Student: The target is Peptidase M15A C-terminal domain-containing protein: MLEFKPGVSVDGIKKEIITIICFLGYVFESMGKPLVITSCTDGKHMKGSKHYSGNAIDIRSRHLTKKEIDSLISRFKFWFDKDYDIVLEKDHIHVEYDPH

The starting minibinder is: WKGLEKKFAKLFLLFLKNVKDFLYDYLVKGFNSKNPPKKIKDIFELIRLFAQVDTQTDKKEALKAYKKIKKLFKEMNIDEEAIKEVEEIIKELA

Predicted starting complex, target first:
């Protein structure tokens, strides 16, 4: 099921990110694990961050195995083209819409 | 099964095209996870059914799940392109 960490704001979120959230919801349901959004337009990020424009989200990764993370990343890259990015970071996965 | 992977992806994207504005409005107007509207509950049930068919190895059980997807599509007035695509998948599984 879709969950939000307390304090997450979706104010200004873009429709391209809604598509990502729906895809992630489908993938996490297939794994039998909750999709937890840990950041969207809230918080402090680097200058120019896609979070500030509603074009990025962070999702929790610590409840996932290495195999599940690799599968998620592989499936994301199969479904989404080069205008979308997914990056594994220390304690979360960062996903963004970044068209040229 | 693998031959259906592209048809499954097309069907899911057609589904999203039909519902994304309702999901957008729901999220930006304040997410209420305890008591979502029926249309939102139906969208979540469809996502669950899509996840079920993705992991299903039994052809008969996959067919049952796709028929439930079609039924919900019709109840929600999802457009004819999506209904036609799920009907093609059902026909191939039959």
């Amino acid at each position: 099921m879709l969950e939000f960490k307390p304090g997450v704001s979706v104010d200004g979120i873009k429709k391209e990110i809604i598509t990502i959230i729906c895809f992630l919801g489908y993938v996490f349901e297939s794994m039998g694990k909750p999709l937890v959004i840990t950041s969207c337009t809230d918080g402090k990020h680097m200058k120019g961050s896609k979070h500030y424009s509603g074009n990025a989200i962070d999702i929790r990764s610590r409840h996932l195995t290495k195999k599940e993370i690799d599968s998620l990343i592989s499936r994301f890259k199969f479904w989404f083209d080069k205008d979308y990015d997914i990056v594994l970071e220390k304690d979360h996965i960062h996903v963004e819409y970044d068209p040229h | 099964w693998k031959g259906l992977e592209k048809k499954f992806a097309k069907l899911f994207l057609l589904f999203l095209k039909n519902v994304k504005d309702f999901l957008y409005d729901y999220l930006v107007k304040g997410f209420n996870s305890k008591n979502p509207p029926k249309k939102i509950k139906d969208i979540f049930e469809l996502i669950r059914l899509f996840a079920q068919v993705d992991t299903q190895t039994d052809k008969k059980e996959a067919l049952k799940a796709y028929k439930k997807i079609k039924k919900l599509f019709k109840e929600m007035n999802i457009d004819e392109e999506a209904i036609k695509e799920v009907e093609e998948i059902i026909k191939e599984l039959a």

Tutor: Every structure here is computed and every binding effect predicted, not measured.

Student: The first mutant has glutamate in place of binder Tyr24, which contacts target Ile13, Lys15 and Ile18, and aspartate in place of Phe50, which grazes target Tyr26. Does it retain less affinity than the start?

Tutor: Yes, less is predicted, and no reliable pose emerges. Trading aromatic rings for charges probably sacrifices packing, though either change could be responsible.

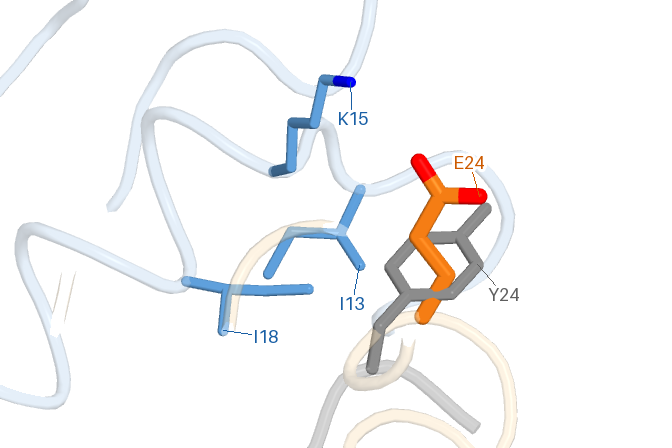
Glutamate (orange) in place of binder Tyr24 (gray), with target Ile13, Lys15 and Ile18 (blue). Dashes in these pictures mark polar contacts in a single prediction; some don't hold up in repeat predictions, and the text doesn't count them.

Student: Binder Phe12 nestles against target Phe23, Tyr26 and Trp79. With tyrosine in its place, is binding tighter or looser?

Tutor: Looser, by prediction, with an uncertain pose. Only a hydroxyl is added, so this aromatic patch may not accommodate a polar group.

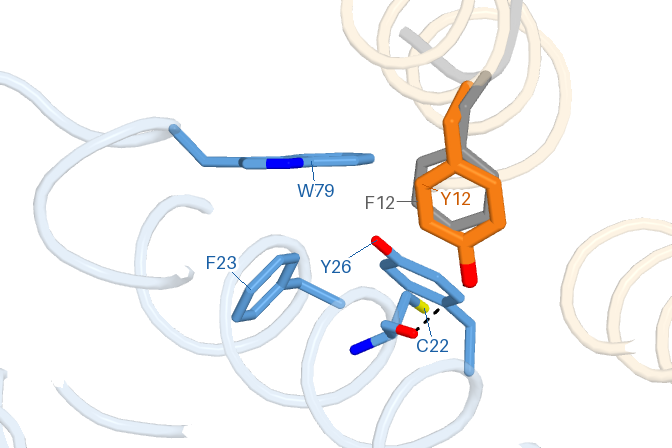
Tyrosine in place of Phe12, with target Phe23, Tyr26 and Trp79.

Student: Is binding preserved with isoleucine in place of Leu13, which touches target Trp79, and asparagine in place of Arg48, which touches target Glu29?

Tutor: No, predicted binding is reduced. Without a dependable pose, the cause is unclear.

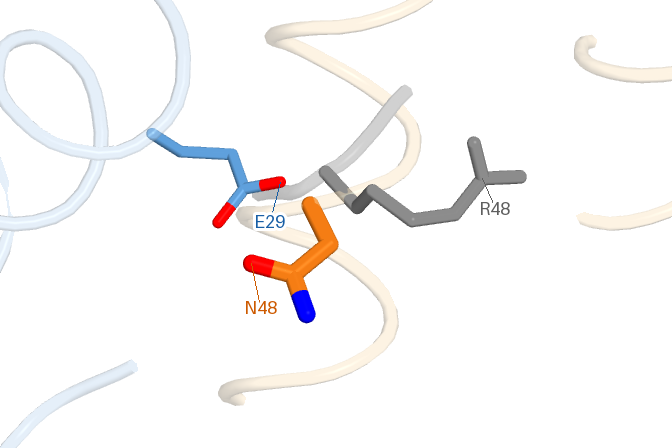
Asparagine in place of Arg48, with target Glu29.

Student: Take tyrosine in place of Phe12 again, plus aspartate in place of Ile47, which lies against target Gly25 and Tyr26. Does that raise, lower or preserve binding?

Tutor: It lowers predicted binding and leaves the placement unresolved. Tyrosine alone already hurts, so aspartate's share is unknown.

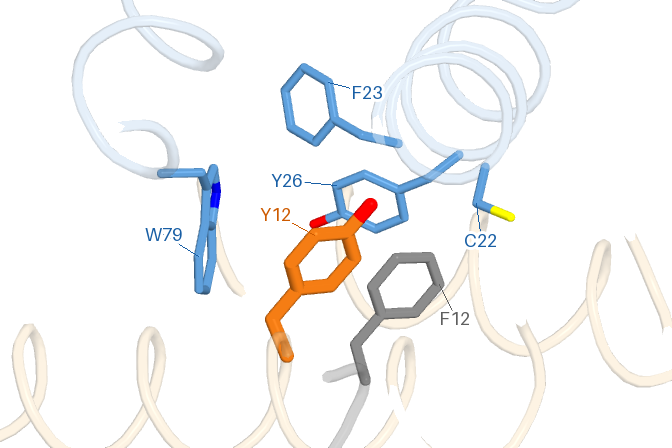
Tyrosine in place of Phe12, with target Cys22, Phe23, Tyr26 and Trp79.

Student: True or false: affinity increases with tyrosine in place of Lys20, which brushes target Ile18, and phenylalanine in place of Ile47, beside target Gly25 and Tyr26.

Tutor: False; computed affinity goes down, and no clear pose forms. Either ring might crowd the interface.

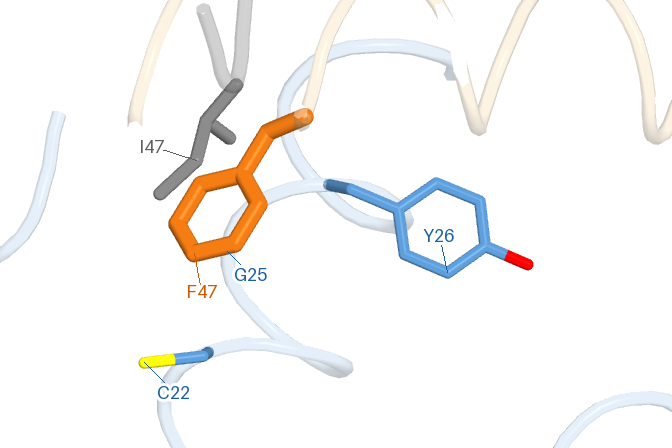
Phenylalanine in place of Ile47, with target Cys22, Gly25 and Tyr26.

Student: Does binding rise with aspartate in place of Glu5, which skims target Phe78, and serine in place of Arg48, next to target Glu29?

Tutor: No, predicted binding stays about flat, so we keep the starting design. Asp5 has no lasting contact, while Ser48 hydrogen-bonds to target Glu29, suggesting that position 48 needs no positive charge.

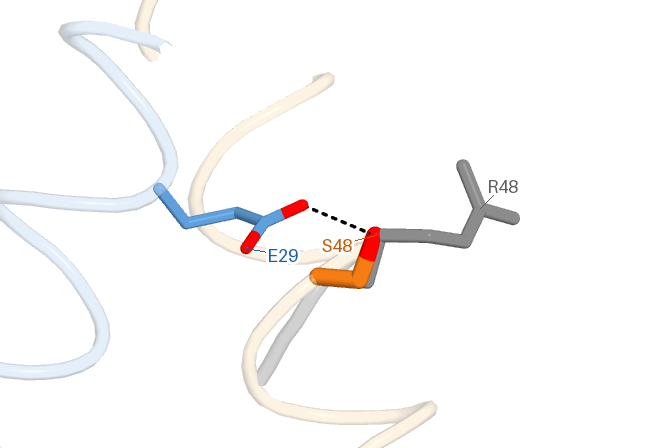
Serine in place of Arg48, with target Glu29.

Student: Is less affinity retained with aspartate in place of Phe12 and valine in place of Leu13, both neighbors of target Trp79?

Tutor: Yes, less is expected, and the pose is unreliable. A charge among aromatic rings is plausibly costly, though valine may contribute.

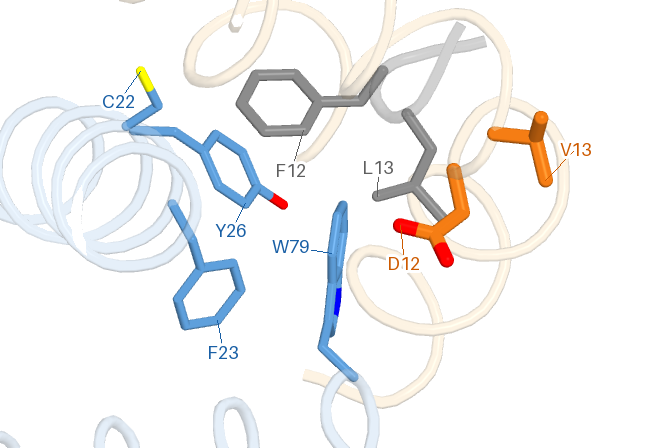
Aspartate and valine in place of Phe12 and Leu13, overlaid on the earlier pose, with target Phe23, Tyr26 and Trp79.

Student: Consider leucine in place of Tyr24, by target Ile18, and alanine in place of Ile47, by target Tyr26. Tighter or looser?

Tutor: Looser in the prediction, with no settled placement. Both side chains shrink, possibly leaving gaps.

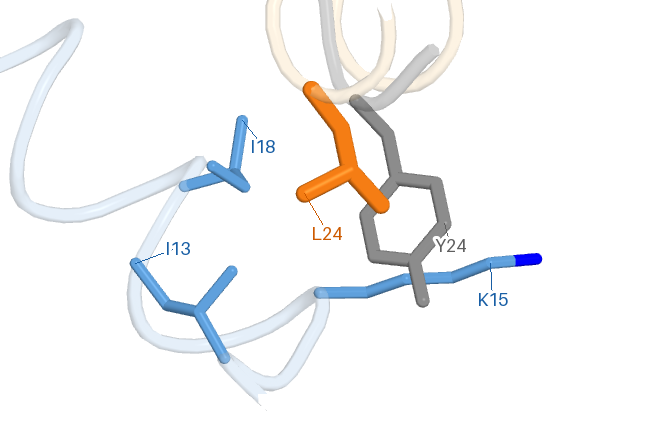
Leucine in place of Tyr24, with target Ile13, Lys15 and Ile18.

Student: Is binding preserved with arginine in place of Phe12, at the target's aromatic patch, and asparagine in place of Thr55, which meets target Ser30?

Tutor: No, modeled binding is reduced and the pose doubtful. Asparagine's part is unknown, but tyrosine, aspartate and arginine all fit the idea that position 12 prefers a nonpolar side chain.

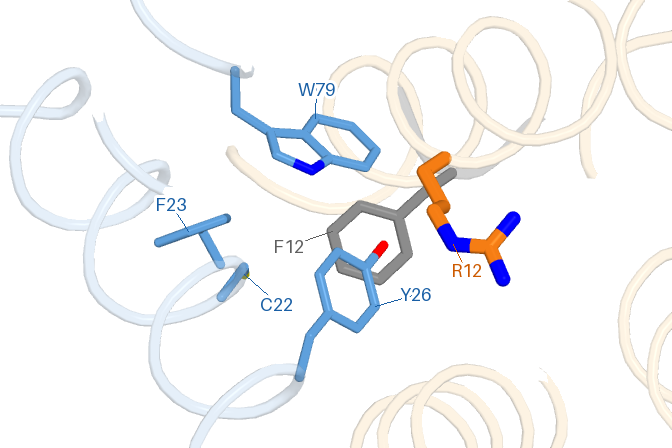
Arginine in place of Phe12, with target Phe23, Tyr26 and Trp79.

Student: Binder Leu16 rests on target Cys22. Does valine in its place raise, lower or preserve binding?

Tutor: It raises predicted binding greatly, making this the best design so far. Val16 touches target Thr19 as well as Cys22, and binder Phe12 now reaches Cys22 too. The shorter side chain probably lets the binder's first helix sit more snugly.

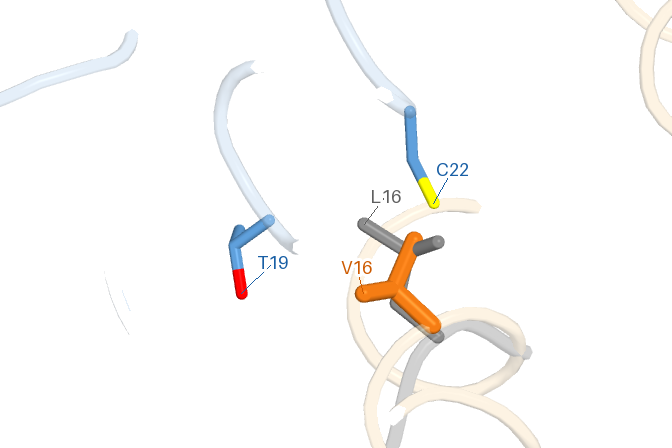
Valine in place of Leu16, with target Thr19 and Cys22.

Student: Building on Val16, true or false: glycine in place of Ala9, which touches target Trp79, boosts affinity.

Tutor: False; predicted affinity stays about level, so alanine stays. Gly9 only grazes target Trp79, while binder Lys20 gains contact with target Lys15. Alanine's methyl apparently contributes little.

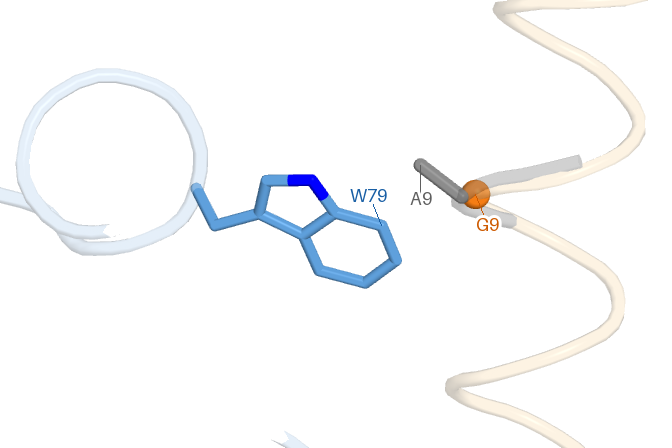
Glycine in place of Ala9, with target Trp79.

Student: Does binding rise with isoleucine in place of binder Leu23, which contacts target Ile18?

Tutor: No, computed binding stays roughly flat, and leucine remains. Ile23 keeps that contact, though binder Phe44 loses target Met1. Either hydrophobic shape seems adequate.

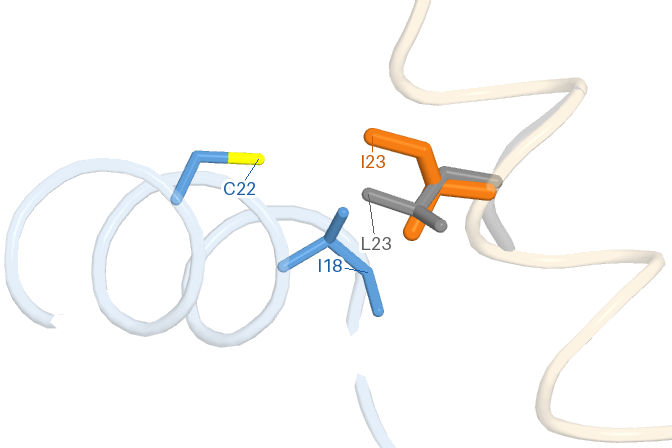
Isoleucine in place of Leu23, with target Ile18 and Cys22.

Student: Is less affinity retained with lysine in place of Phe50, which brushes target Tyr26, and leucine in place of Ala51, against target Glu29 and Ser30?

Tutor: Yes, far less is predicted, with no trustworthy pose. Leucine may be too bulky where the binder's second helix meets the target, or losing phenylalanine may destabilize the binder.

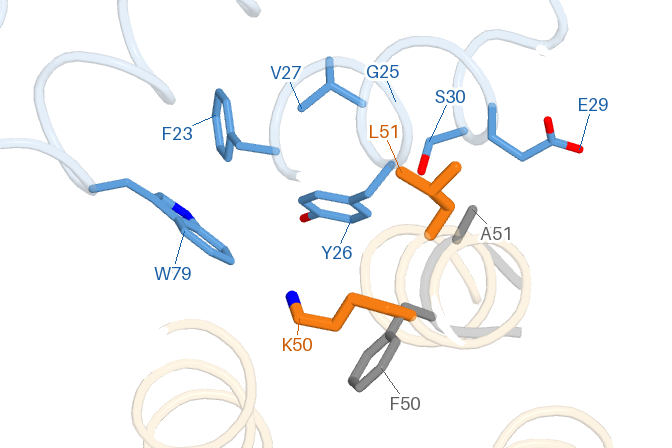
Lysine and leucine in place of Phe50 and Ala51, overlaid on the earlier pose, with target Tyr26, Glu29 and Ser30.

Student: Next is glutamine in place of Tyr24, which contacts target Ile13, Lys15 and Ile18, with isoleucine in place of Leu27, which contacts target Phe4. Tighter or looser?

Tutor: Predicted binding is tighter than for the best design so far, so both changes carry forward. Gln24 hydrogen-bonds to the target's loop backbone at Ile13 while still touching Lys15 and Ile18, and Ile27 shifts to target Val10. Glutamine's amide can donate a hydrogen bond, unlike the earlier glutamate and leucine side chains. That may help, but all were paired with other changes.

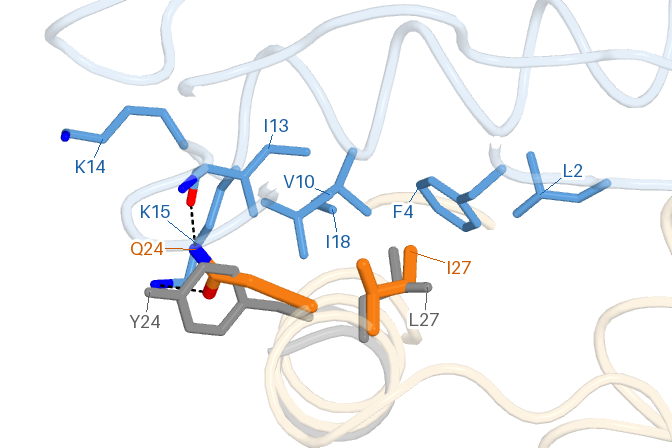
Glutamine and isoleucine in place of Tyr24 and Leu27, with target Phe4, Val10, Ile13, Lys15 and Ile18.

Student: Is binding preserved with aspartate in place of Ala9, beside target Trp79, and arginine in place of Lys10, which has no persistent target contact?

Tutor: No, predicted binding is sharply reduced. Asp9 hydrogen-bonds to target Tyr26 and Trp79 and forms a salt bridge with Arg75, while Arg10 touches Trp79. But binder Phe8 loses target Tyr26 and Trp79, and Phe12 loses Trp79. The new polar bonds probably cannot repay that displaced aromatic packing.

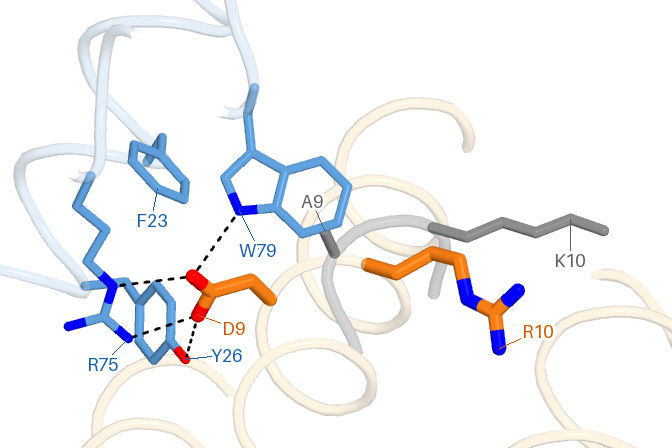
Aspartate and arginine in place of Ala9 and Lys10, with target Tyr26, Arg75 and Trp79.

Student: Take isoleucine in place of both Glu5, now without steady target contact, and Ala9, against target Trp79. Does that raise, lower or preserve binding?

Tutor: It raises predicted binding, and both changes join the best design so far. Ile9 spans target Phe78 and Trp79, while Ile5 just brushes Phe78. Binder Lys20 gains target Ile18 and Ile27 gains Phe4, although Leu13 leaves Trp79. Fuller hydrophobic coverage of the rings is a plausible reason, but neither isoleucine is tested alone.

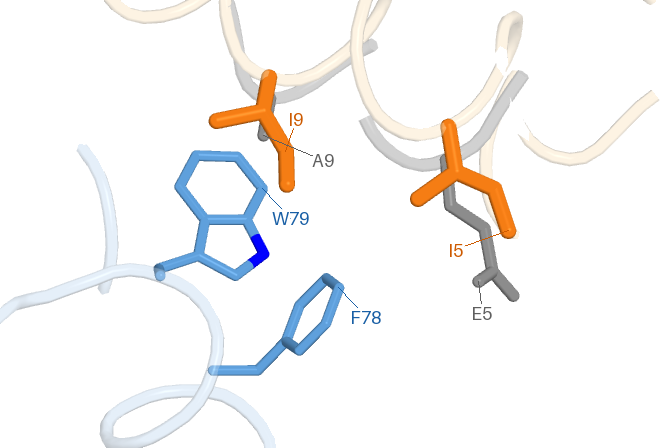
Isoleucine in place of Glu5 and Ala9, with target Phe78 and Trp79.

Student: True or false: affinity increases with glycine in place of Phe8, which contacts target Tyr26 and Trp79, and arginine in place of Lys20, which contacts target Lys15 and Ile18.

Tutor: False; modeled affinity falls steeply. Gly8 makes no stable contact. Arg20 keeps lysine's contacts and hydrogen-bonds to target Thr19, but brings positive charge close to Lys15. Lost ring packing, a floppier helix and repulsion could all contribute.

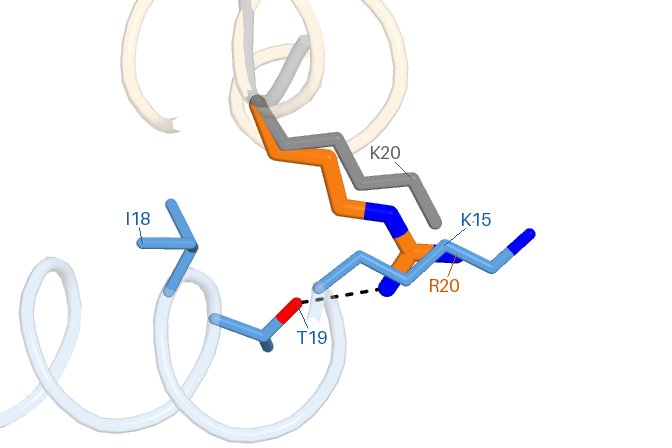
Arginine in place of Lys20, with target Lys15, Ile18 and Thr19.

Student: Which design is best overall?

Tutor: The one with Ile5, Ile9, Val16, Gln24 and Ile27, which has a confidently modeled interface and far better predicted binding than the start: WKGLIKKFIKLFLLFVKNVKDFLQDYIVKGFNSKNPPKKIKDIFELIRLFAQVDTQTDKKEALKAYKKIKKLFKEMNIDEEAIKEVEEIIKELA

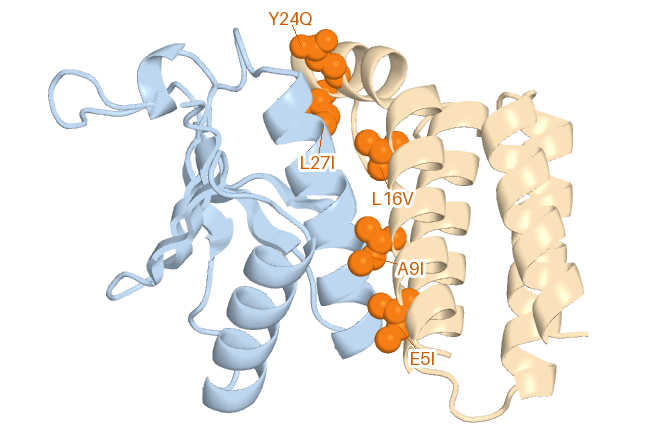
The final complex, with the target pale blue, the binder pale orange and changed side chains as orange spheres.

Student: What does this target want from a binder?

Tutor: The predictions favor nonpolar coverage of target Phe23, Tyr26, Phe78 and Trp79 by binder Phe8, Ile9 and Phe12, with compact Val16 against target Thr19 and Cys22. Further along, they favor Gln24 bonding to the target's Ile13 backbone, paired with hydrophobic Ile27 by target Phe4 and Val10.

The binder's second helix keeps Ile47 and small Ala51 against the target, while position 48 appears tolerant. Binder Asp21 and Asp54 form salt bridges with target Lys15 and Arg75, respectively, though neither is tested.

The predictions argue most directly against a polar group at binder position 12. Paired changes also caution against charge at 9, stripping rings from 8 or 50, replacing Ile47 and adding bulk at 51.